# A nanobody against Sutterella pyrroline-5-carboxylate reductase

Our target was pyrroline-5-carboxylate reductase from Sutterella, an enzyme of proline synthesis. The site was a largely helical surface, where charged and polar residues sat among glycines, alanines and greasier side chains. Every structure and binding effect here was computed, and none was measured.

Here is the target sequence: MLTIGFLGGGNMAGALIGGLLAGGPRSDLKVHVTDLHEDKLARLAALGAQTHSGVGEWAASCDLMVFAVKPQGMKTALASLMPFLNPDGAALTIAAGIEAAAYADWLNGYPLMRAMPNTPAMVGMGVSGLWIPAGISETAANAARQVLAAAGKVVEVKTEADIDLVGAIPGSGPAYVFRFMEALEKAGIKRGLPPESAHALALGTVLGAAVLADKSGEAFSKLRENVTSKGGTTAKALEVMNNRDIDGMMDEAVNAALKRTAEMKALFR

And here is the starting nanobody: QVQLVESGGGLVQAGGSLRLSCAASGSFYRINVMGWYRQAPGKQRELVAAIARSGTTSYADSVKGRFTLSRDNAKNTVYLQMNSLKPEDTAVYYCNVWSVFDYWGQGTQVTVSS

The predicted pose of the binder on its target:
């Protein structure tokens, strides 16, 4: 019997719990959750989680405690939780912008892993980064893997700094993709497509391309070449994208996200 | 687009019964939980009952033993059987579907006269 606790029951915690309990309550797993909002707790209880209005003795039974509150309230929430933490357990934070050193200070060295999930976890198609520092037990590491795998793929990274890269790529990446779909949609509308047609075509294009790439396993450059006839309309469109330095644009976007991450870490020390 | 169609509200005397129905239609990824919330005049919206895809239910303490929630997964429809109604059950009842996001019905009035 594995026991996992969640501090916070927001959208990401809900996606992880929903994935863990997709088939209903489990005999091999107990899930505890606390949140300030009773309506969030009630629907998590319907999934089979044991809900709590606040921190308490239930936390002492947890092999893994998942920190799923917003960074701004994390220190205060952890001050309340700390006296109840299982001395043989470990924590997994999914919050952005707080370094492991800050948690170590606040929790007097309690074992902690960091993860960076992304919002497609809400449809079971997430990509989460996971950092497991030295000294974490295999039991705790496997519990963290199980939690994150419930909502998508898990990529273990070697350093804590690599979590920032996860934040800048798959963390912010869904927004980059939504922005691209919006731009393609707008281009179609400008040329007379009805808005709902432009939406369906833009969405279907990106979804189809992503699935094709995943199923084929081919390099992105090869897939691009395969749909680009010499002297064709696609070639002309790609020439515009290349002349506008799409690589440089993406590099600058990722750097901006990383710079903001560094600012946030200074803020939440 | 997700659409929620609620029915079954109305006026009933204390001690009576009503059955609410909510049918969810449109393009869903996966419905995790369906249920009912209510809001009385001047009060905050509160959960009444929720049911997961598995059939697991959760009820507000104020309605336990009096209300029964059931779900027809094939029709994406949830039913709330409300027995032994009290004047304090008077409220607008809102259907809620938790899929990727929360979706809400327009609400149906339930009035319990003393």
């Amino acid at each position: 019997m594995l026991t996992i606790g969640f501090l916070g029951g927001g959208n990401m915690a809900g996606a992880l719990i929903g994935g863990l309990l997709a088939g209903g309550p489990r005999s091999d797993l107990k899930v505890h959750v606390t949140d300030l909002h009773e309506d969030k707790l009630a629907r998590l209880a319907a999934l089979g989680a044991q809900t709590h209005s606040g921190v308490g003795e239930w936390a002492a039974s947890c092999d893994l405690m998942v920190f799923a509150v917003k960074p701004q309230g994390m220190k205060t929430a952890l001050a309340s939780l700390m006296p109840f933490l299982n001395p043989d357990g470990a924590a997994l934070t999914i919050a952005a912008g707080i370094e492991a050193a800050a948690y170590a200070d606040w929790l007097n060295g309690y074992p902690l892993m960091r993860a960076m999930p992304n919002t497609p976890a809400m449809v079971g198609m997430g990509v989460s980064g996971l950092w497991i520092p030295a000294g974490i037990s295999e039991t705790a590491a496997n519990a963290a893997r199980q939690v994150l795998a419930a909502a998508g793929k898990v990529v273990e990274v070697k350093t804590e700094a690599d979590i920032d890269l996860v934040g800048a790529i798959p963390g912010s990446g869904p927004a980059y993709v939504f922005r691209f779909m919006e731009a393609l949609e707008k281009a179609g509308i400008k040329r007379g497509l009805p808005p709902e047609s432009a939406h369906a075509l833009a969405l279907g294009t990106v979804l189809g391309a992503a699935v094709l790439a995943d199923k084929s396993g081919e390099a992105f450059s090869k897939l691009r070449e395969n749909v680009t006839s010499k002297g064709g309309t696609t070639a002309k469109a790609l020439e515009v994208m290349n002349n506008r330095d799409i690589d440089g644009m993406m590099d600058e976007a990722v750097n901006a996200a990383l710079k903001r991450t560094a600012e946030m870490k200074a803020l939440f020390r | 687009q997700v659409q929620l169609v609620e029915s079954g509200g109305g006026l009933v005397q204390a001690g009576g019964s009503l059955r609410l129905s909510c049918a969810a239609s449109g393009s869903f990824y996966r419905i995790n939980v369906m249920g009912w919330y209510r809001q009385a005049p001047g009060k905050q919206r509160e959960l009444v009952a929720a049911i997961a895809r598995s059939g697991t239910t959760s009820y507000a303490d104020s309605v336990k033993g009096r209300f029964t929630l059931s779900r027809d997964n094939a029709k994406n429809t949830v039913y709330l059987q409300m027995n032994s109604l009290k004047p304090e059950d008077t409220a607008v009842y809102y259907c809620n579907v938790w899929s990727v996001f929360d979706y809400w019905g327009q609400g149906t009035q339930v009035t319990v006269s003393s």

We number sequentially along each chain, without an antibody numbering scheme. At the start, the binder's CDR1 loop reached the target's Val123 and the helix bearing Arg43, Ala46 and Leu47. CDR2 lay against that helix too, while CDR3 met Gly14, Arg43, Leu44, Leu47 and Met122. Substitutions always refer to the binder.

## Tryptophan 98 to isoleucine

We began with tryptophan 98 to isoleucine, which, computed against the starting design, was strongly negative for binding. This CDR3 tryptophan had rested against the target's Gly14, Arg43, Leu44 and Leu47. With isoleucine, no reliable complex emerged. Presumably a short, branched chain could not cover the same ground as a broad ring.

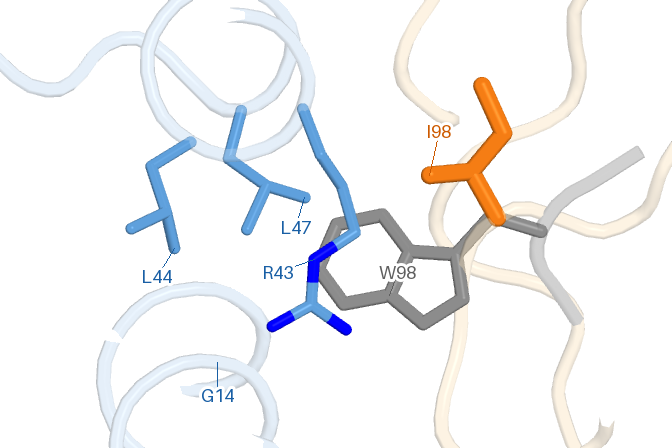
Tryptophan 98 to isoleucine, with the old side chain gray, the new one orange, and the target's Gly14, Arg43, Leu44 and Leu47 blue. Here and below, any dashes link polar atoms that lie close in one sampled model; the discussion ignores those that don't recur across predictions.

## Tyrosine 29 to glycine, arginine 30 to glycine, threonine 56 to valine

Next came tyrosine 29 to glycine, arginine 30 to glycine and threonine 56 to valine. All told, this variant was predicted to bind more strongly, and it became the best design so far.

In CDR1, Tyr29 had leaned on the target's Val123 and hydrogen-bonded to its backbone, while Arg30 had no lasting partner. The glycines only grazed that region, but neighboring Ile31 now met the target's Gly14 and Ala15 and made a backbone hydrogen bond with Met122. In CDR2, the more hydrophobic Val56 kept the target's Ala46 and added Pro25, though the binder's Val33 lost Ala46 and its Ala52 loosened from Leu47. We could not divide the credit among the substitutions.

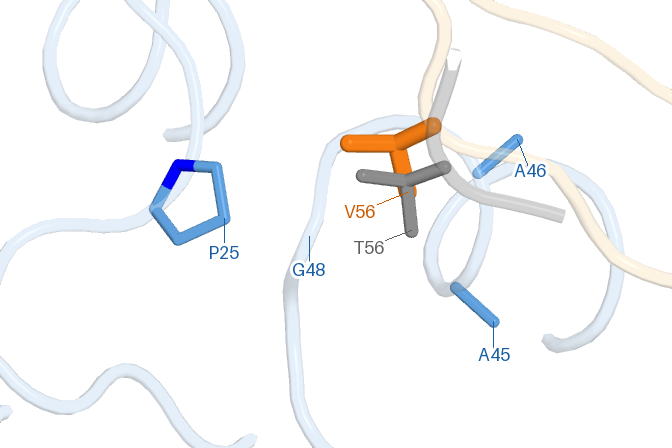
Threonine 56 to valine, with the target's Pro25, Ala45, Ala46 and Gly48.

## Aspartate 102 to histidine

From what the model said, aspartate 102 to histidine likely diminished binding sharply. Asp102, in CDR3, had formed a salt bridge with the target's Arg43. Histidine offered no negative charge, which may be why the binder could no longer be placed with confidence.

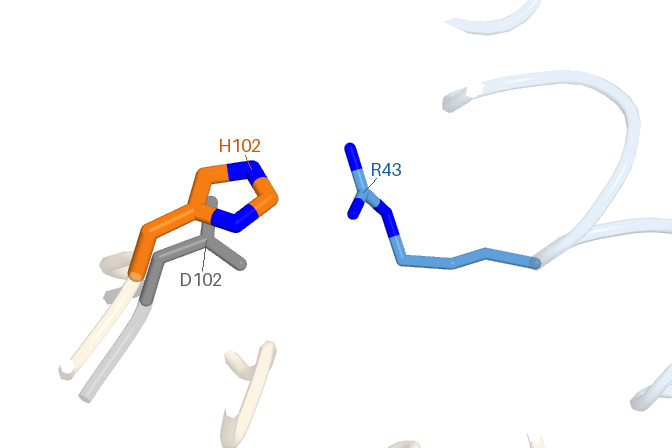
Aspartate 102 to histidine, with the target's Arg43.

## Glycine 30 to serine

Glycine 30 to serine, computed against the best design so far, was negative for binding. Where glycine had only brushed the target, serine hydrogen-bonded to Met122's backbone and touched Val123. But the binder's Ile31 lost its own bond to Met122, and its Tyr37 left the target's Asp39. The new contacts apparently came at a cost elsewhere.

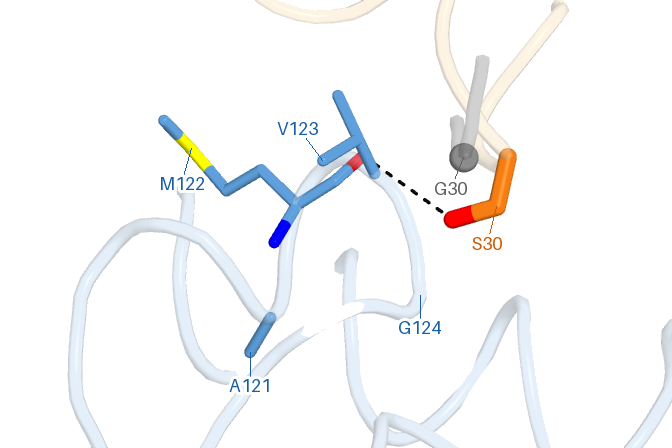
Glycine 30 to serine, with the target's Ala121, Met122, Val123 and Gly124.

## Glycine 30 to tyrosine, threonine 57 to valine, valine 100 to isoleucine

With glycine 30 to tyrosine, threonine 57 to valine and valine 100 to isoleucine, the variant was expected, all told, to bind more weakly. Tyr30 and CDR3's Ile100 turned glancing contacts with the target's Met122 and Val123 into firm ones, while position 57 lost its light touch on Ala46. The binder's Val33 regained Ala46, but Ile31 lost Gly14, Ala15 and Met122, perhaps the costlier side of the trade.

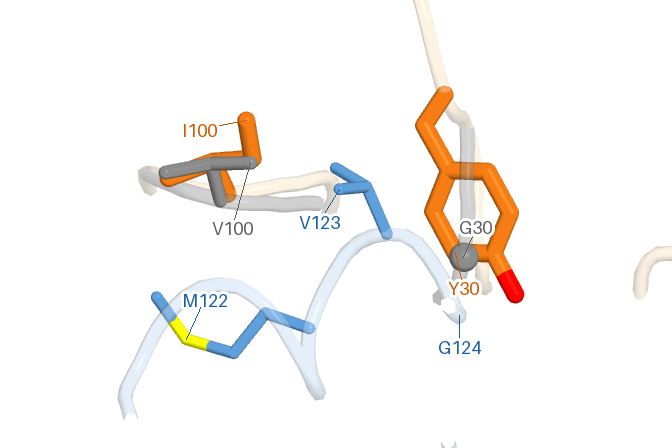
Valine 100 to isoleucine and glycine 30 to tyrosine, with the target's Met122, Val123 and Gly124.

## Isoleucine 31 to phenylalanine, alanine 52 to leucine, tryptophan 98 to glutamine

The model suggested that isoleucine 31 to phenylalanine, alanine 52 to leucine and tryptophan 98 to glutamine together cut binding severely. It found no convincing arrangement. Positions 31 and 52 grew bulkier beside the target's helices, and position 98 lost the ring that by now also hydrogen-bonded to the target's Asn11. Any of these could have been responsible.

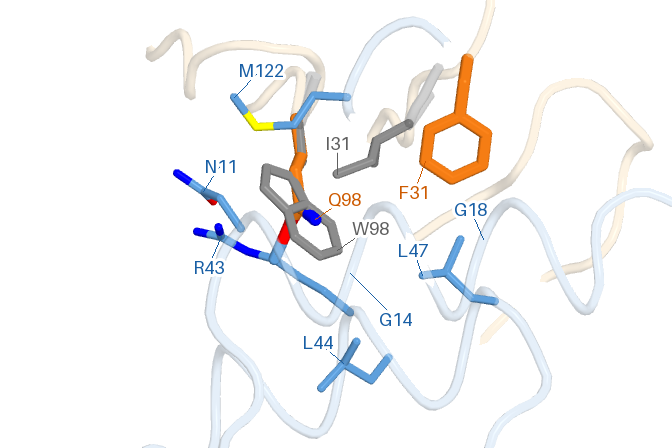
Tryptophan 98 to glutamine and isoleucine 31 to phenylalanine, with target residues including Asn11, Gly14, Arg43, Leu47 and Met122.

## Valine 33 to tyrosine

Valine 33 to tyrosine was computed as strongly negative for binding relative to the best design so far. This CDR1 valine had nestled against the target's Leu47. Tyrosine gave no dependable complex, suggesting too little room for its ring.

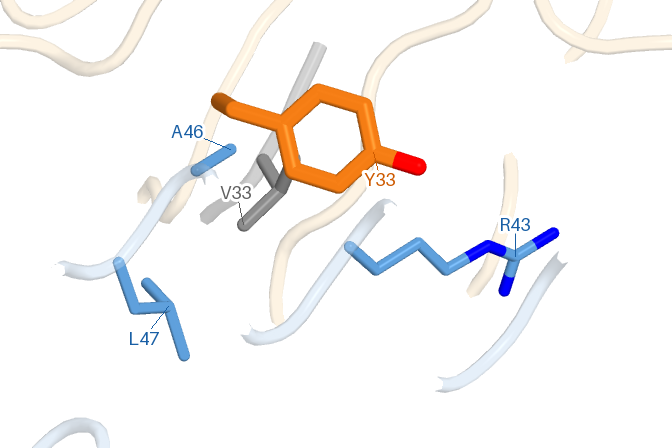
Valine 33 to tyrosine, with the target's Arg43, Ala46 and Leu47.

## Glycine 29 to tryptophan, glycine 30 to serine, valine 100 to threonine

Then came glycine 29 to tryptophan, glycine 30 to serine and valine 100 to threonine. Overall, this variant was predicted to bind far more weakly. All three original residues had skimmed the target's Met122 and Val123, and now the placement was uncertain. Serine alone had been less damaging, so the other substitutions probably contributed.

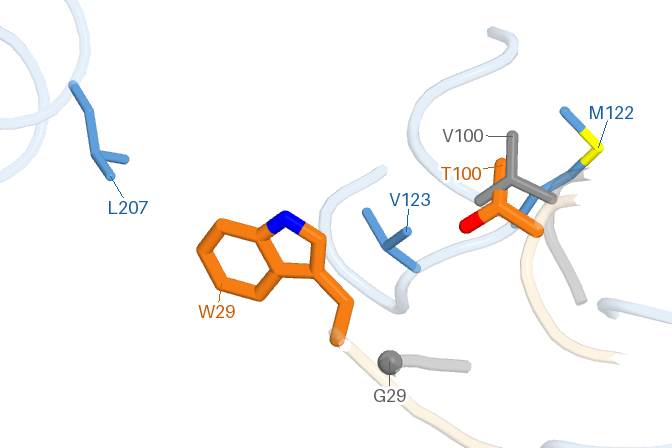
Valine 100 to threonine and glycine 29 to tryptophan, with the target's Met122, Val123 and Leu207.

## Phenylalanine 28 to isoleucine

According to the model, phenylalanine 28 to isoleucine likely enhanced binding, and we carried it forward. Neither residue held a steady contact with the target. Nearby, the binder's Ile31 gained the target's Leu47 and gave up its hydrogen bond to Met122. CDR1 may have resettled, though the contacts did not clearly explain the gain.

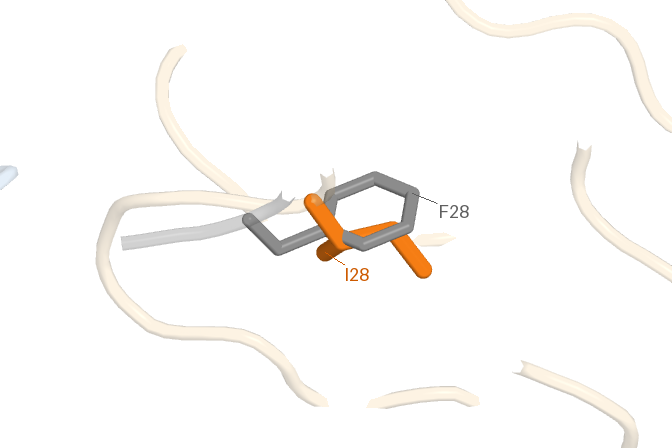
Phenylalanine 28 to isoleucine, with no target residue near enough to draw.

## Glycine 30 to alanine

Set against the best design so far, glycine 30 to alanine was computed to be strongly negative for binding. Position 30 lost its faint contact with the target's Met122 and Val123. The binder's Ile31 moved from Gly14 and Leu47 to Gly18, and Trp98 also lost Leu47. Since serine had hurt too, the loop probably needed a backbone shape that glycine adopts most easily.

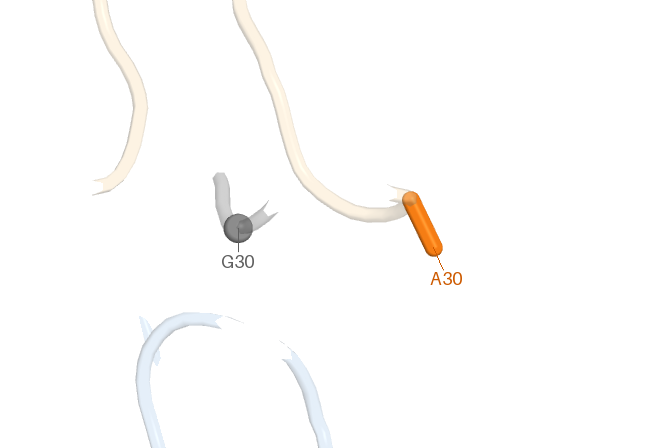
Glycine 30 to alanine, with the old binder laid onto the new pose and no target residue near enough to draw.

## Glycine 30 to isoleucine, alanine 52 to isoleucine, valine 100 to aspartate

Glycine 30 to isoleucine, alanine 52 to isoleucine and valine 100 to aspartate gave, all told, far weaker predicted binding. No trustworthy complex formed. Bulk replaced two small residues that had just reached the target, and a charge arrived beside its hydrophobic Met122 and Val123. We could not separate those effects.

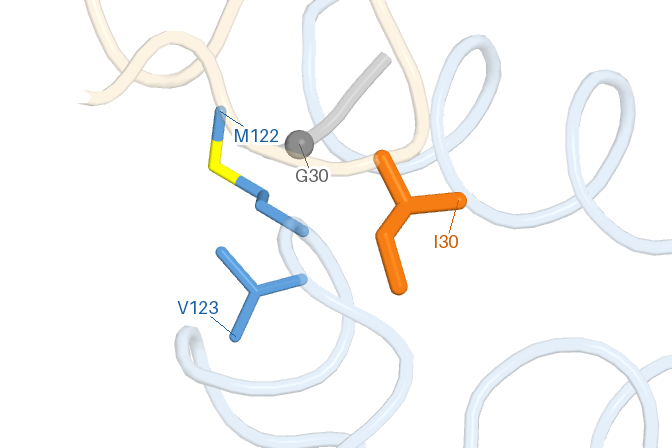
Glycine 30 to isoleucine, with the variant laid onto the earlier design's pose beside the target's Met122 and Val123.

## Aspartate 102 to serine

By the model's account, aspartate 102 to serine likely diminished binding greatly. Serine could hydrogen-bond but could not replace the salt bridge to the target's Arg43, and the binder found no secure position.

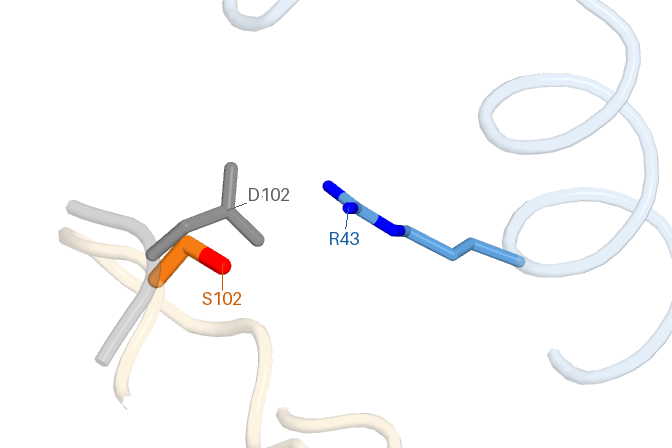
Aspartate 102 to serine, with the target's Arg43.

## Aspartate 102 to glycine

Aspartate 102 to glycine, computed against the best design so far, was also strongly negative for binding. Nothing remained to pair with the target's Arg43, and the complex was again uncertain. Histidine, serine and glycine differed widely in size, so the missing charge was the likeliest common cause.

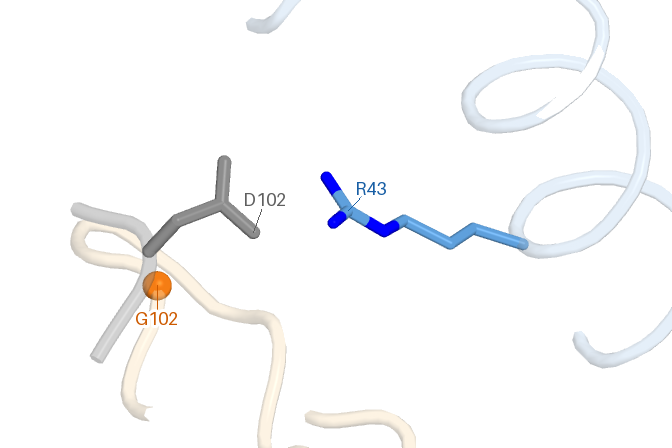
Aspartate 102 to glycine, with the target's Arg43.

## Alanine 52 to glycine

All told, the alanine 52 to glycine variant was predicted to bind more strongly, and it became the best design so far. Alanine had only grazed the target's Ala46 and Leu47, whereas glycine made a backbone-to-backbone hydrogen bond with Ala46. Removing the methyl group probably let CDR2 approach more closely, outweighing Trp98's lost contact with the target's Leu47.

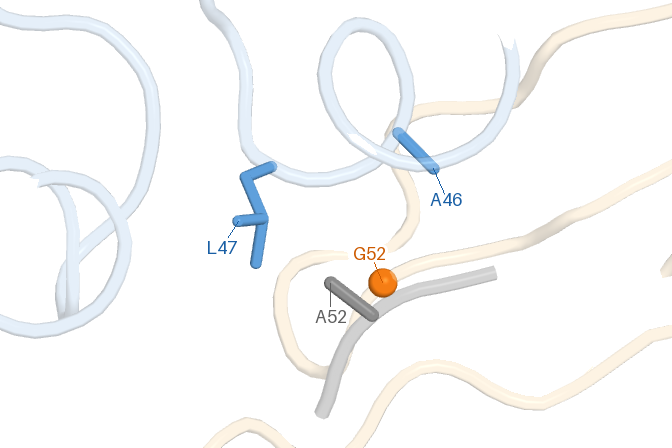
Alanine 52 to glycine, with the target's Ala46 and Leu47.

## Glycine 30, isoleucine 31 and isoleucine 51 to leucine

From what the model said, changing glycine 30, isoleucine 31 and isoleucine 51 to leucine likely weakened binding a great deal. Leu30 settled against the target's Val123 and Gly124, Leu31 kept Gly14 and Leu47, and Leu51 still just brushed Ala46. But the binder's Gly52 lost its hydrogen bond. That loss, or giving up glycine at 30, may have mattered.

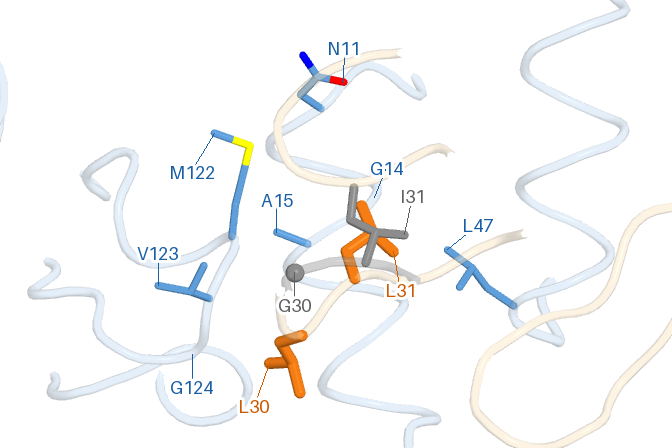
Isoleucine 31 to leucine and glycine 30 to leucine, with target residues including Gly14, Leu47, Val123 and Gly124.

## Tryptophan 98 to phenylalanine

Tryptophan 98 to phenylalanine was negative for computed binding against the best design so far. The smaller ring kept the target's Arg43 but lost Gly14 and Leu44 and, lacking tryptophan's NH, the hydrogen bond to Asn11. The binder's Ser58 also lost its bond to the target's Ala42 backbone. New contacts from Ile31, Val33 and Tyr37 of the binder apparently did not compensate.

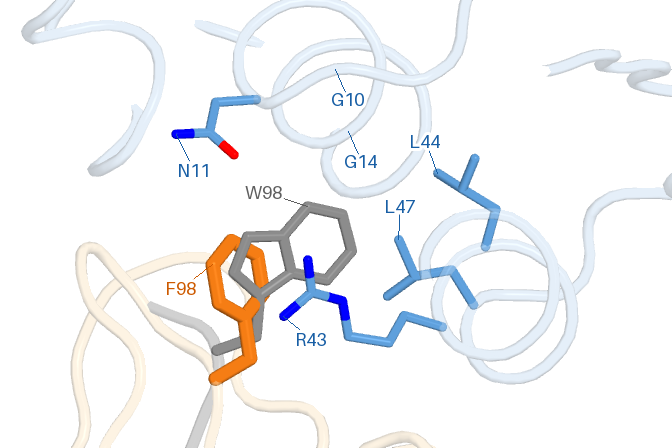
Tryptophan 98 to phenylalanine, with target residues including Asn11, Gly14, Arg43 and Leu44.

## What this target wants

The best design overall carried phenylalanine 28 to isoleucine, tyrosine 29 to glycine, arginine 30 to glycine, alanine 52 to glycine and threonine 56 to valine. It was predicted to bind far better than the start, with a confidently modelled interface.

Here is its sequence: QVQLVESGGGLVQAGGSLRLSCAASGSIGGINVMGWYRQAPGKQRELVAAIGRSGVTSYADSVKGRFTLSRDNAKNTVYLQMNSLKPEDTAVYYCNVWSVFDYWGQGTQVTVSS

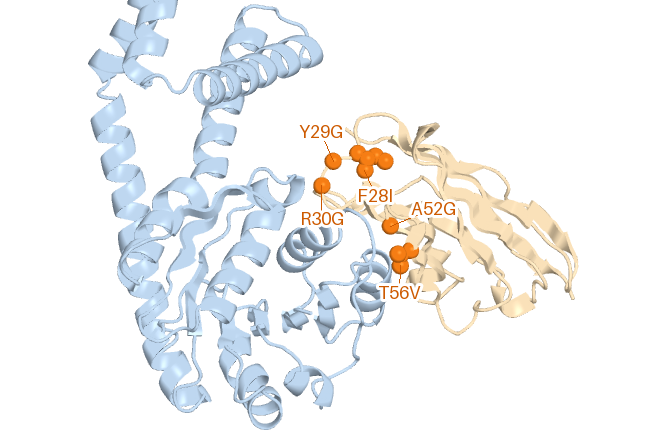
The final complex, with the target pale blue, the binder pale orange and the side chains that differ from the start as orange spheres.

So what did the predictions favor? In CDR3, they favored tryptophan at 98, spanning the target's Gly14, Arg43 and Leu44 and hydrogen-bonding to Asn11, and a negative charge at 102 facing Arg43. In CDR1, they favored isoleucine at 28 and glycine at 30, with the aliphatic Ile31 and Val33 against the target's Leu47. In CDR2, they favored glycine at 52, bonded to the target's Ala46 backbone. Alongside it, the binder's Val56 met Pro25 and Ala46, and its Ser58 hydrogen-bonded to Ala42.

The predictions argued against shrinking position 98, neutralizing 102, putting tyrosine at 33 or restoring a side chain at 30. Extra contact with the target's Met122 and Val123 never improved a design in these models, which preferred a close fit along the helix bearing Arg43.